Designing an antibody Fv against a DRBM domain-containing protein

The target, a DRBM domain-containing protein from Gloeophyllaceae: MPVQHPTMHLNNFLQAHGGTQQMEMRQSEEGPNHERKWRVVVFINNIQYGTGLGHDLTAAKKAAAQETLTLISANGNRLLG

The starting Fv: VH: EVQLVESGGGLVQPKGSLKLSCAASGFTFSDAWMNWVRQAPGKGLEWVARIESKSDLYATYYADSVKDRFTISRDDSQSMLYLQMNNLKTEDTAMYYCVRSDYILVGPGRLYYLEYWGQGTLVTVSA VL: DIQMTQSTSSLSASLGDRVTISCRASQDINGNVNWYQQKPDGTVKVLIYYADRLASGVPSRFSGSGSGTDYSLTISNLEQEDIATYFCQQKSFTSSTFGGGTKLEIK

Predicted complex (target, then binder):
């Protein structure tokens, strides 16, 4: 279930669980020029979490943050285990 | 069984070029993260480059020591990994290994590590 | 790139000893370190993931510890088969860096 402002929600979660310094968002621009897409991958403690695609960087970041929140929620709101 | 067979090594002069190949079998190649790791004679291991899976959009990463001189690439239809090495230097002399990453789950995330190593191909850069 | 330093390049010990091999990162890597064993024939295998998680099939006499910038691999009850060179490796999302290695010999 998507949230409004998933990047903000992910930052808030991390602040409550050891700080946002644990997170790195890897971004890349992929595809041919007329179909250029952005890809964002969230890493927390160098462990790969959610991936997002979008036609701009903001959309890709939101999608990646949302998938990351979904994964964390499915893991009982825990990062490691 | 996973097999990784490197080829294309040899003797080359400084500033020369060489292209290494790695033939892979025993797994779905397009799903794998692939790496080159080298070891200079009598020295330690040095990671050189990584190319990620099709689902990770073939993202590439390089060690600072080889950036802008080496290019990692792959051909998933032939299950081949490549390393194009340009402007070679004597410090590039090493055994070059083709290495497949694998991962474990840490909570809901993936932690990658170097699991399957080929036998290596020797590159000697000498004037 | 993050620098990984193994200050001890070679180490001699006796069968049955406890041996500790150290590794220091140039910046906090938050436990993101793997340990590898390279046998004299050149074969390499992973021993420890993520600082302290034992890889499948690795004897329990191997263990890892550490945090921040300082990490160690410990081998308890040293056996003849443990003659090898041991490498720490940090992995960030853009790079991967090995330490220089610690060669372990049995007296």
């Amino acid at each position: 279930m998507p949230v409004q402002h998933p990047t903000m929600h992910l930052n808030n979660f991390l602040q409550a669980h050891g700080g946002t310094q644990q997170m790195e968002m890897r971004q890349s621009e992929e595809g041919p020029n007329h179909e250029r897409k952005w890809r964002v991958v969230v890493f927390i403690n160098n462990i790969q979490y959610g991936t997002g695609l979008g036609h701009d960087l903001t959309a890709a970041k939101k999608a990646a943050a949302q998938e990351t929140l979904t994964l964390i929620s499915a893991n009982g709101n825990r990062l490691l285990g | 069984e996973v097999q990784l067979v490197e080829s294309g090594g040899g003797l080359v002069q400084p500033k020369g070029s060489l292209k290494l190949s790695c033939a892979a079998s025993g797994f779905t190649f397009s799903d794998a993260w692939m790496n080159w790791v080298r070891q200079a004679p009598g020295k330690g291991l040095e990671w050189v480059a990584r190319i990620e899976s099709k689902s990770d959009l073939y993202a590439t990463y390089y060690a600072d020591s080889v950036k802008d001189r080496f290019t990692i690439s792959r051909d998933d239809s032939q299950s081949m990994l490549y390393l194009q090495m340009n402007n070679l230097k004597t410090e590039d002399t090493a055994m070059y290994y083709c290495v497949r990453s694998d991962y474990i789950l840490v909570g809901p995330g993936r932690l990658y590590y170097l699991e399957y190593w080929g036998q290596g191909t020797l590159v000697t850069v000498s004037a | 790139d993050i620098q990984m330093t193994q200050s001890t390049s070679s180490l001699s010990a006796s069968l049955g000893d406890r041996v500790t091999i150290s590794c220091r990162a140039s910046q906090d890597i938050n436990g993101n370190v793997n340990w590898y064993q390279q046998k004299p024939d050149g074969t390499v295998k992973v021993l420890i993931y993520y600082a302290d998680r034992l890889a499948s099939g690795v004897p329990s006499r191997f263990s890892g510890s550490g945090s921040g910038t300082d990490y160690s691999l410990t081998i308890s009850n040293l056996e003849q088969e443990d003659i090898a060179t041991y490498f720490c490796q940090q992995k960030s999302f853009t790079s991967s860096t090995f330490g220089g290695g610690t060669k372990l010999e049995i007296k």

HC marks heavy-chain residues and LC light-chain residues, numbered sequentially along each chain; residues without either tag belong to the target. All structures and binding effects here are computed estimates that only experiments could confirm.

The site spans strands, a loop and a helix. At the start, CDR-H3 lies along strand residues I47, Q48 and Y49 and reaches L71 and N75 on the helix. CDR-H2 meets R26, E30 and R39. The light chain touches N45 and N46 in the loop, along with E24, R26, F43 and I47. Each mutant is made from, and compared with, the best design so far.

1. HC R110 in CDR-H3 makes a backbone-to-backbone hydrogen bond with Q48, and LC Y50 in CDR-L2 rests against I47. Does the HC R110P + LC Y50R mutant hold the target more tightly? Prediction: seemingly not; its modelled grip loosens. No reliable pose emerges. Proline lacks an amide hydrogen and may disturb the backbone pairing, while arginine is a poor partner for a nonpolar isoleucine. Either substitution could be responsible.

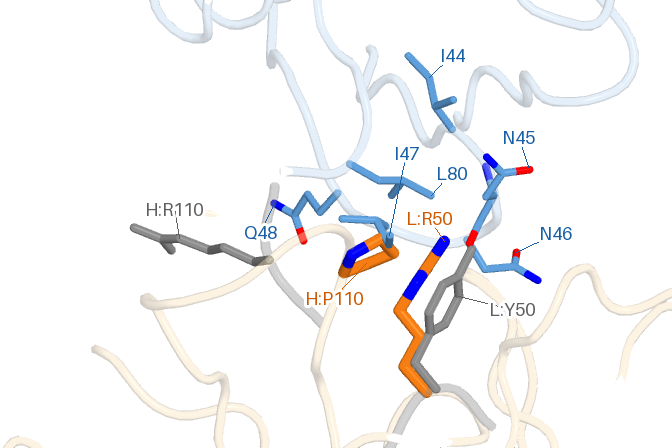
HC R110P + LC Y50R laid onto the earlier pose near N45, I47 and Q48, with old side chains gray, new ones orange and target residues blue. Dashes in these pictures mark polar contacts in a single prediction; the discussion ignores those that don't recur across predictions.

2. HC G109 in CDR-H3 only grazes I47, Q48 and Y49. For binding, is HC G109T an upgrade or a downgrade? Prediction: a downgrade. The mutant cannot be placed on the target with confidence. The loop may need glycine's small size or backbone freedom here, and branched threonine offers neither.

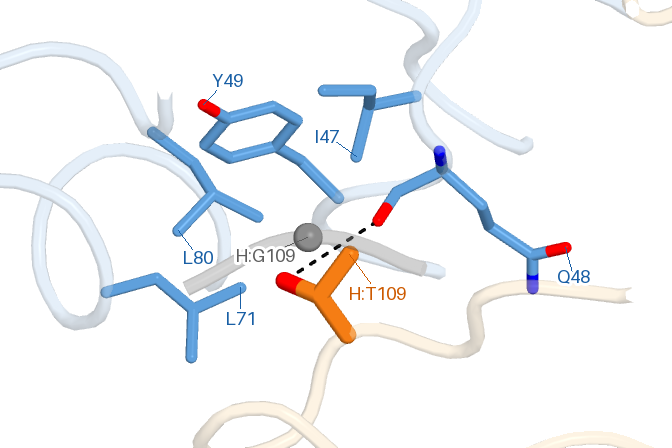
HC G109T beside I47, Q48 and Y49.

3. HC E52 in CDR-H2 forms a salt bridge with R26, and HC L111 in CDR-H3 brushes I47. Does HC E52D + HC L111S leave the target bound more firmly than the best design so far does? Prediction: no, less firmly. The binding geometry becomes uncertain. Aspartate keeps the charge but may be too short for R26, and serine removes nonpolar surface near I47; their effects cannot be separated.

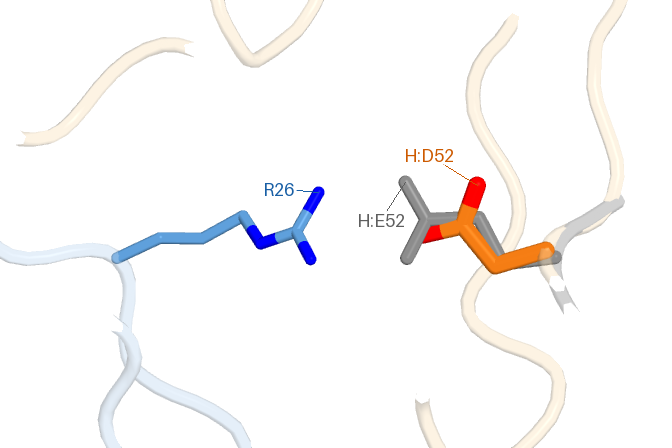
HC E52D laid onto the earlier pose, with R26.

4. HC P108 in CDR-H3 sits against Y49, L71, N75 and L79, while LC N30 in CDR-L1 hydrogen-bonds to N45. Evaluate HC P108H + LC N30Y: better binder, worse binder, or equivalent? Prediction: worse binder, with no dependable pose. Both substitutions add bulk. Histidine may crowd the helix, or tyrosine may be unable to reproduce asparagine's short polar link.

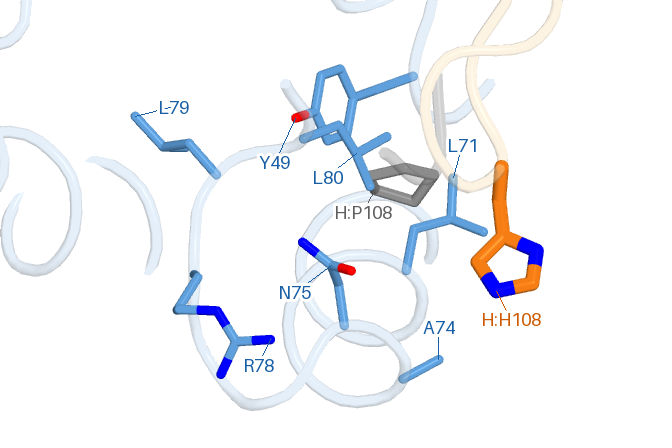
HC P108H among Y49, L71, N75 and L79.

5. HC Y112 in CDR-H3 makes only slight contact with Q48. Tighter or looser binding after HC Y112H? Prediction: tighter. Histidine gains a hydrogen bond to Q48, probably because its smaller ring places a nitrogen at a suitable distance from the glutamine. This mutant becomes the best design so far.

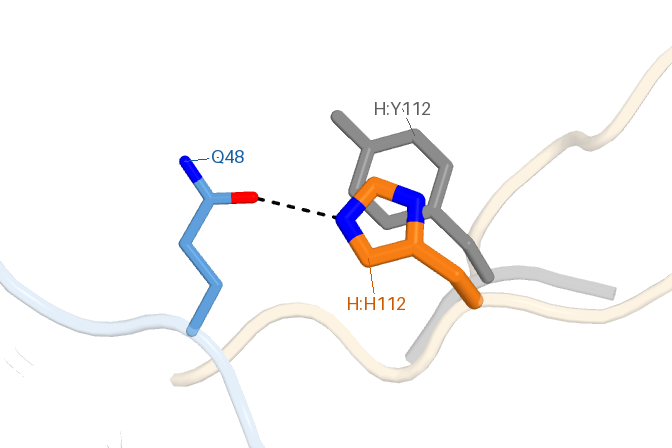
HC Y112H next to Q48.

6. HC W33 in CDR-H1 now only skims Q48. Is binding lower or higher after HC W33M? Prediction: much lower, and no trustworthy pose is found. So light a contact does not explain so large a loss. The rigid tryptophan ring may support the neighbouring antibody loops in a way that flexible methionine cannot.

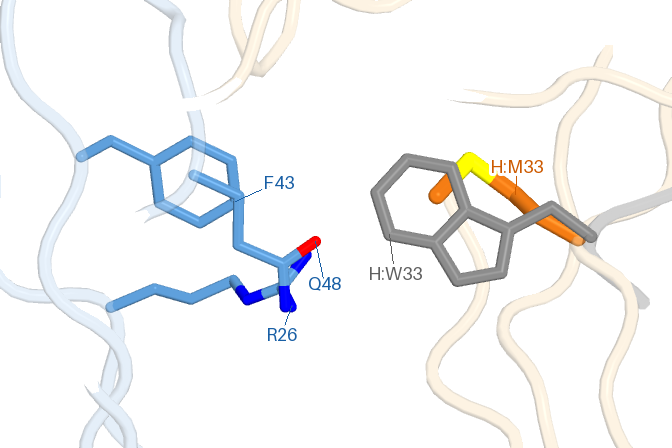
HC W33M laid onto the earlier pose, near R26, F43 and Q48.

7. LC S92 in CDR-L3 lies at the edge of contact with N46. Does the LC S92R mutant hold the target more tightly? Prediction: seemingly not; its computed grip loosens. Arginine does form a salt bridge with E24, so the contacts alone do not explain the result. Fitting a charged group into serine's place may cost more than the bridge returns.

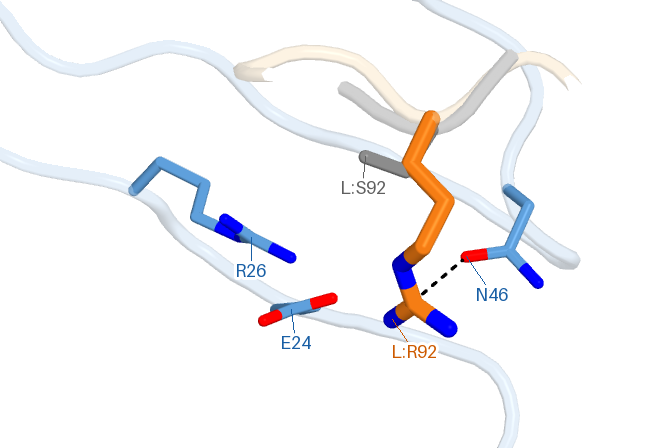
LC S92R near E24, R26 and N46, with the old binder laid onto the new pose.

8. In CDR-H3, HC P108 presses on Y49, L71, I72, N75 and L79, and HC R110 pairs its backbone with that of Q48. Is HC P108G + HC R110K an upgrade or a downgrade? Prediction: a large upgrade. Glycine only grazes Y49, L71 and N75, and lysine keeps the backbone pairing. HC V106 gains a backbone hydrogen bond to Y49 and contact with L80, and HC D56 gains a hydrogen bond to Q48, though LC Y50 leaves I47. A more flexible loop may settle better along the strand, but neither substitution is tested alone. Both are carried forward.

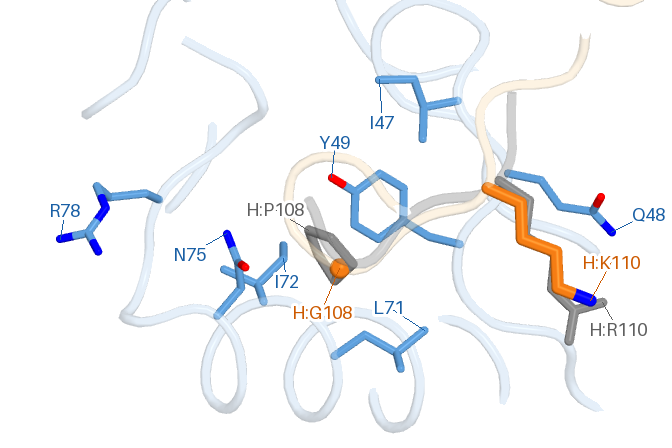
HC P108G + HC R110K with I47, Q48, Y49, L71 and N75.

9. LC N32 in CDR-L1 rests against N46. Does LC N32V leave the target bound more firmly? Prediction: no, far less firmly. Valine touches both N46 and I47, but the interface shifts elsewhere: HC E52 trades its salt bridge with R26 for one with R39, and HC D56 loses its hydrogen bond to Q48. A branched, nonpolar residue beside this polar loop may push the antibody out of alignment, outweighing the added packing.

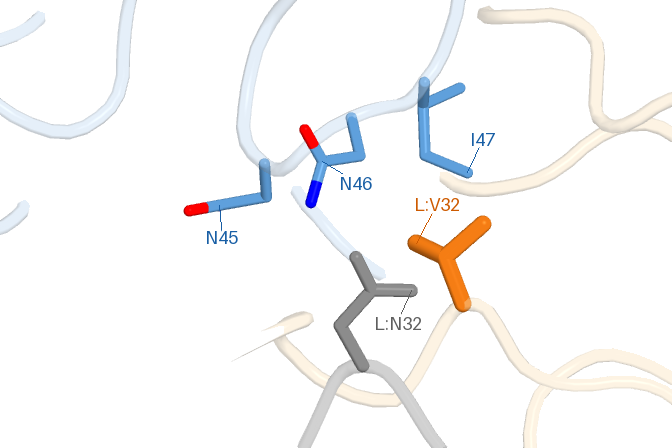
LC N32V beside N45, N46 and I47.

10. HC L57 in CDR-H2 leans on E30 and R39. Evaluate HC L57A: better binder, worse binder, or equivalent? Prediction: better binder. Alanine keeps the contact with R39 and gives up the one with E30. Leucine may have been shielding these charged residues from water without much reward. HC L57A joins the best design so far.

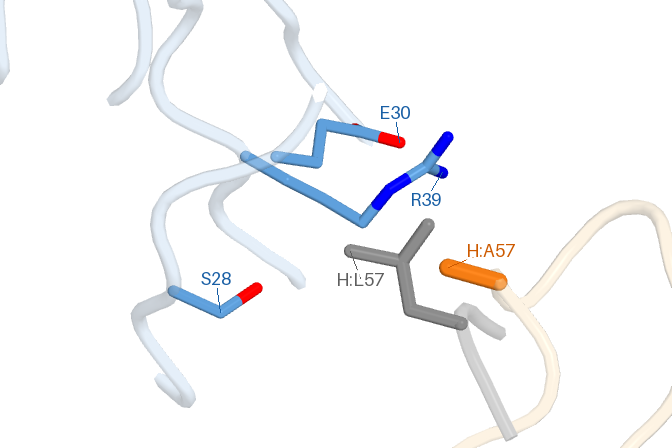
HC L57A near S28, E30 and R39.

11. LC N30 hydrogen-bonds to N45, and LC S92 lightly touches N46. Tighter or looser binding after LC N30L + LC S92D? Prediction: much looser, with no convincing pose. Leucine's side chain cannot make the hydrogen bond, and aspartate brings a negative charge into the vicinity of E24. Both positions have now fared badly in every mutant that alters them, although LC N30 is never changed alone.

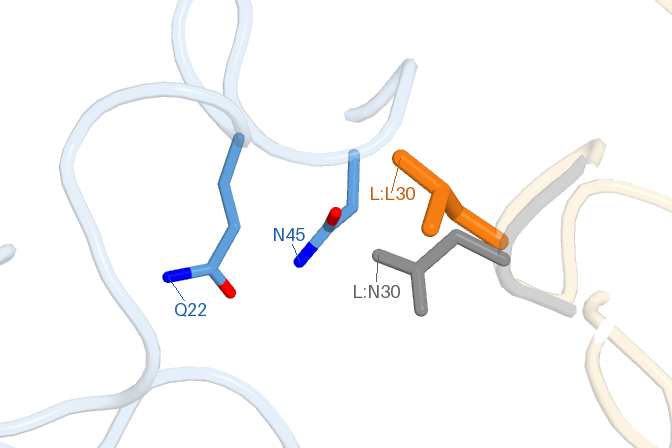
LC N30L laid onto the earlier pose, near Q22 and N45.

12. In CDR-L3, LC K91 hydrogen-bonds to N46 through its backbone, while LC T94 has no lasting contact with the target. Is binding lower or higher after LC K91Y + LC T94G? Prediction: much lower. The mutant's position on the target is unresolved. A bulky ring at one position or extra flexibility at the other could reshape the loop that presents its backbone to N46.

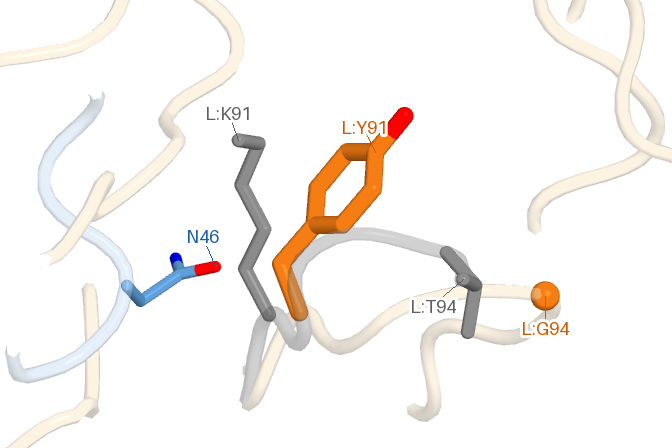
LC K91Y + LC T94G laid onto the earlier pose, with N46.

13. HC V106 in CDR-H3 nestles against I47 and L80, and its backbone hydrogen-bonds to Y49. Does the HC V106I mutant hold the target more tightly? Prediction: seemingly not; its modelled grip stays similar. Isoleucine makes the same contacts, suggesting that either branched nonpolar residue suits this patch. Valine stays.

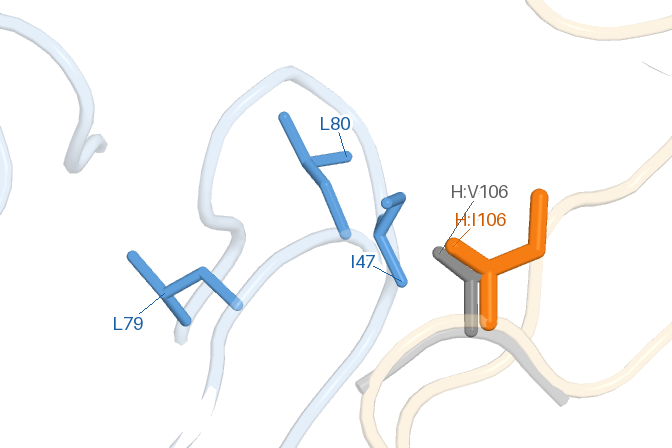
HC V106I against I47, L79 and L80.

14. LC R53 in CDR-L2 hydrogen-bonds to the backbone of L80. Is LC R53Q an upgrade or a downgrade? Prediction: neither; a sideways move. Glutamine makes no persistent contact, while LC Y50 regains its packing on I47. The two changes may cancel, or the bond to the target's tail may be worth little. Arginine is retained.

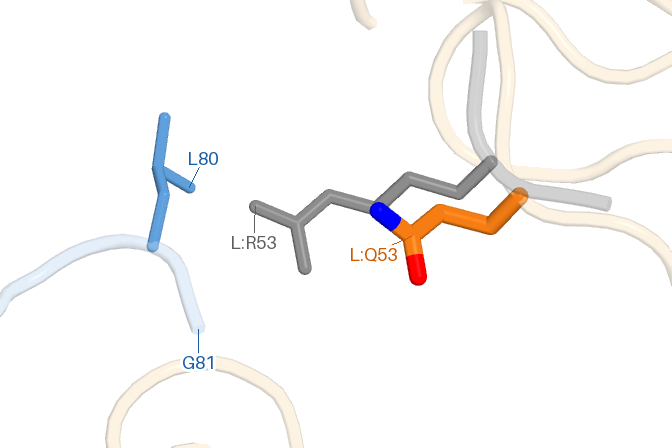
LC R53Q near L80 and G81.

15. In CDR-H3, HC G107 hydrogen-bonds to Y49 through its backbone, and HC G108 just brushes Y49, L71 and N75. Does HC G107N + HC G108L leave the target bound more firmly? Prediction: no, far less firmly. Asparagine hydrogen-bonds to N75 and the L79 backbone and lies against N75, R78, L79 and L80, while leucine meets L71, A74 and N75. However, the bond from HC position 107 to Y49 is gone. The glycines probably allow a close fit to the strand that matters more than these new contacts, though the loss cannot be assigned to either substitution.

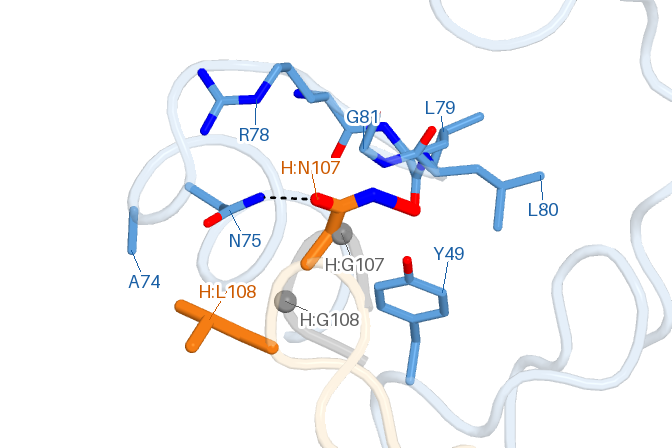
HC G107N + HC G108L with Y49, A74, N75, R78, L79 and L80.

16. HC H112 hydrogen-bonds to Q48. Evaluate HC H112K: better binder, worse binder, or equivalent? Prediction: much worse binder, without a credible pose. Lysine can donate hydrogen bonds too, but it is long, flexible and charged. With histidine ahead of both tyrosine and lysine, the position seems to suit a compact polar ring.

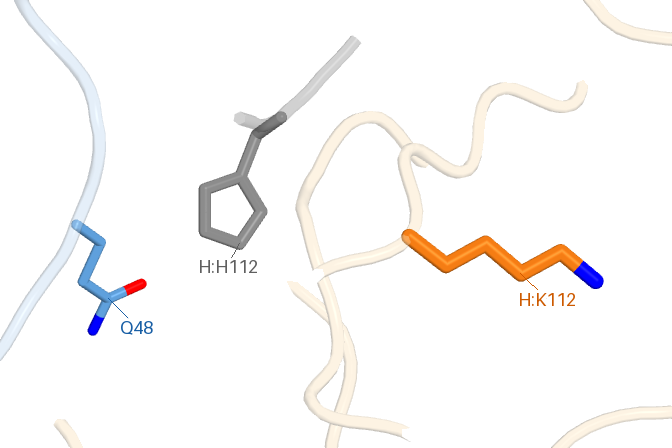
HC H112K laid onto the earlier pose, with Q48.

17. HC E115 in CDR-H3 has no regular contact with the target. LC F93 in CDR-L3 lies against E24, R26 and F43, and its backbone hydrogen-bonds to N46. Tighter or looser binding after HC E115A + LC F93I? Prediction: tighter. Isoleucine packs against the same residues, with its backbone now bonding to R26, and alanine remains clear of the target. The smaller LC side chain may seat CDR-L3 better, but removing the HC charge could also help indirectly. Both substitutions are kept.

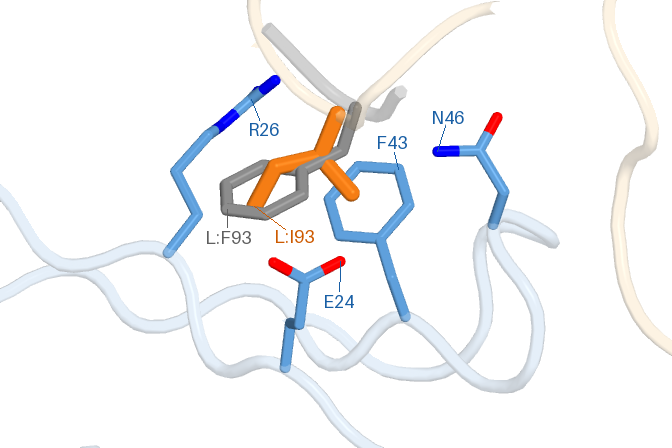
LC F93I against E24, R26, F43 and N46.

The best design overall carries HC L57A + HC P108G + HC R110K + HC Y112H + HC E115A + LC F93I. It is predicted to bind far better than the starting Fv, and its interface is modelled with confidence.

The final Fv: VH: EVQLVESGGGLVQPKGSLKLSCAASGFTFSDAWMNWVRQAPGKGLEWVARIESKSDAYATYYADSVKDRFTISRDDSQSMLYLQMNNLKTEDTAMYYCVRSDYILVGGGKLHYLAYWGQGTLVTVSA VL: DIQMTQSTSSLSASLGDRVTISCRASQDINGNVNWYQQKPDGTVKVLIYYADRLASGVPSRFSGSGSGTDYSLTISNLEQEDIATYFCQQKSITSSTFGGGTKLEIK

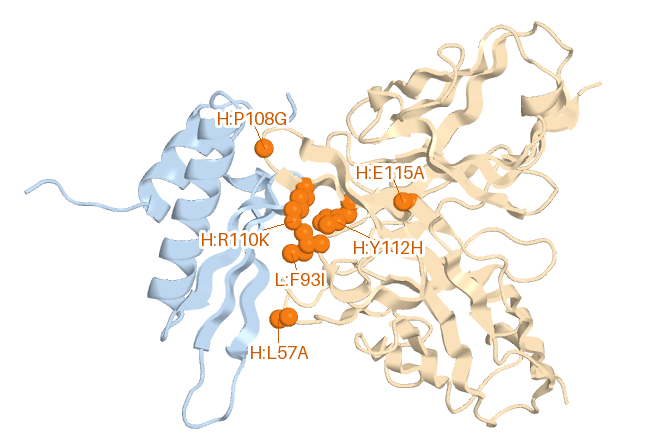
The whole final complex, with the target pale blue, the binder pale orange and side chains that differ from the start as orange spheres.

What does this target want from a binder? The predictions favor a CDR-H3 that lies close along I47, Q48 and Y49, making backbone hydrogen bonds from HC V106, HC G107 and HC K110. That fit goes with glycines at HC 107 to 109, valine or isoleucine at HC 106 against I47 and L80, and histidine at HC 112 for Q48. HC D56 also bonds to Q48, and HC W33 is best kept despite its light contact.

Around R26, the favored design has HC E52 for the salt bridge, HC Y61 for a hydrogen bond and packing, and isoleucine at LC 93, which also covers E24 and F43. Beside R39, alanine at HC 57 is preferred to leucine. The N45 and N46 loop is met by small polar side chains at LC N30, LC N32 and LC S92, and by hydrogen bonds from LC Y50 and LC K91. LC R53 appears replaceable.

The predictions argue against bulk at the tip of CDR-H3, lysine at HC 112, nonpolar replacements for the CDR-L1 asparagines and charge at LC 92, with less certainty where substitutions come in pairs. Added contacts alone do not guarantee better predicted binding to this target.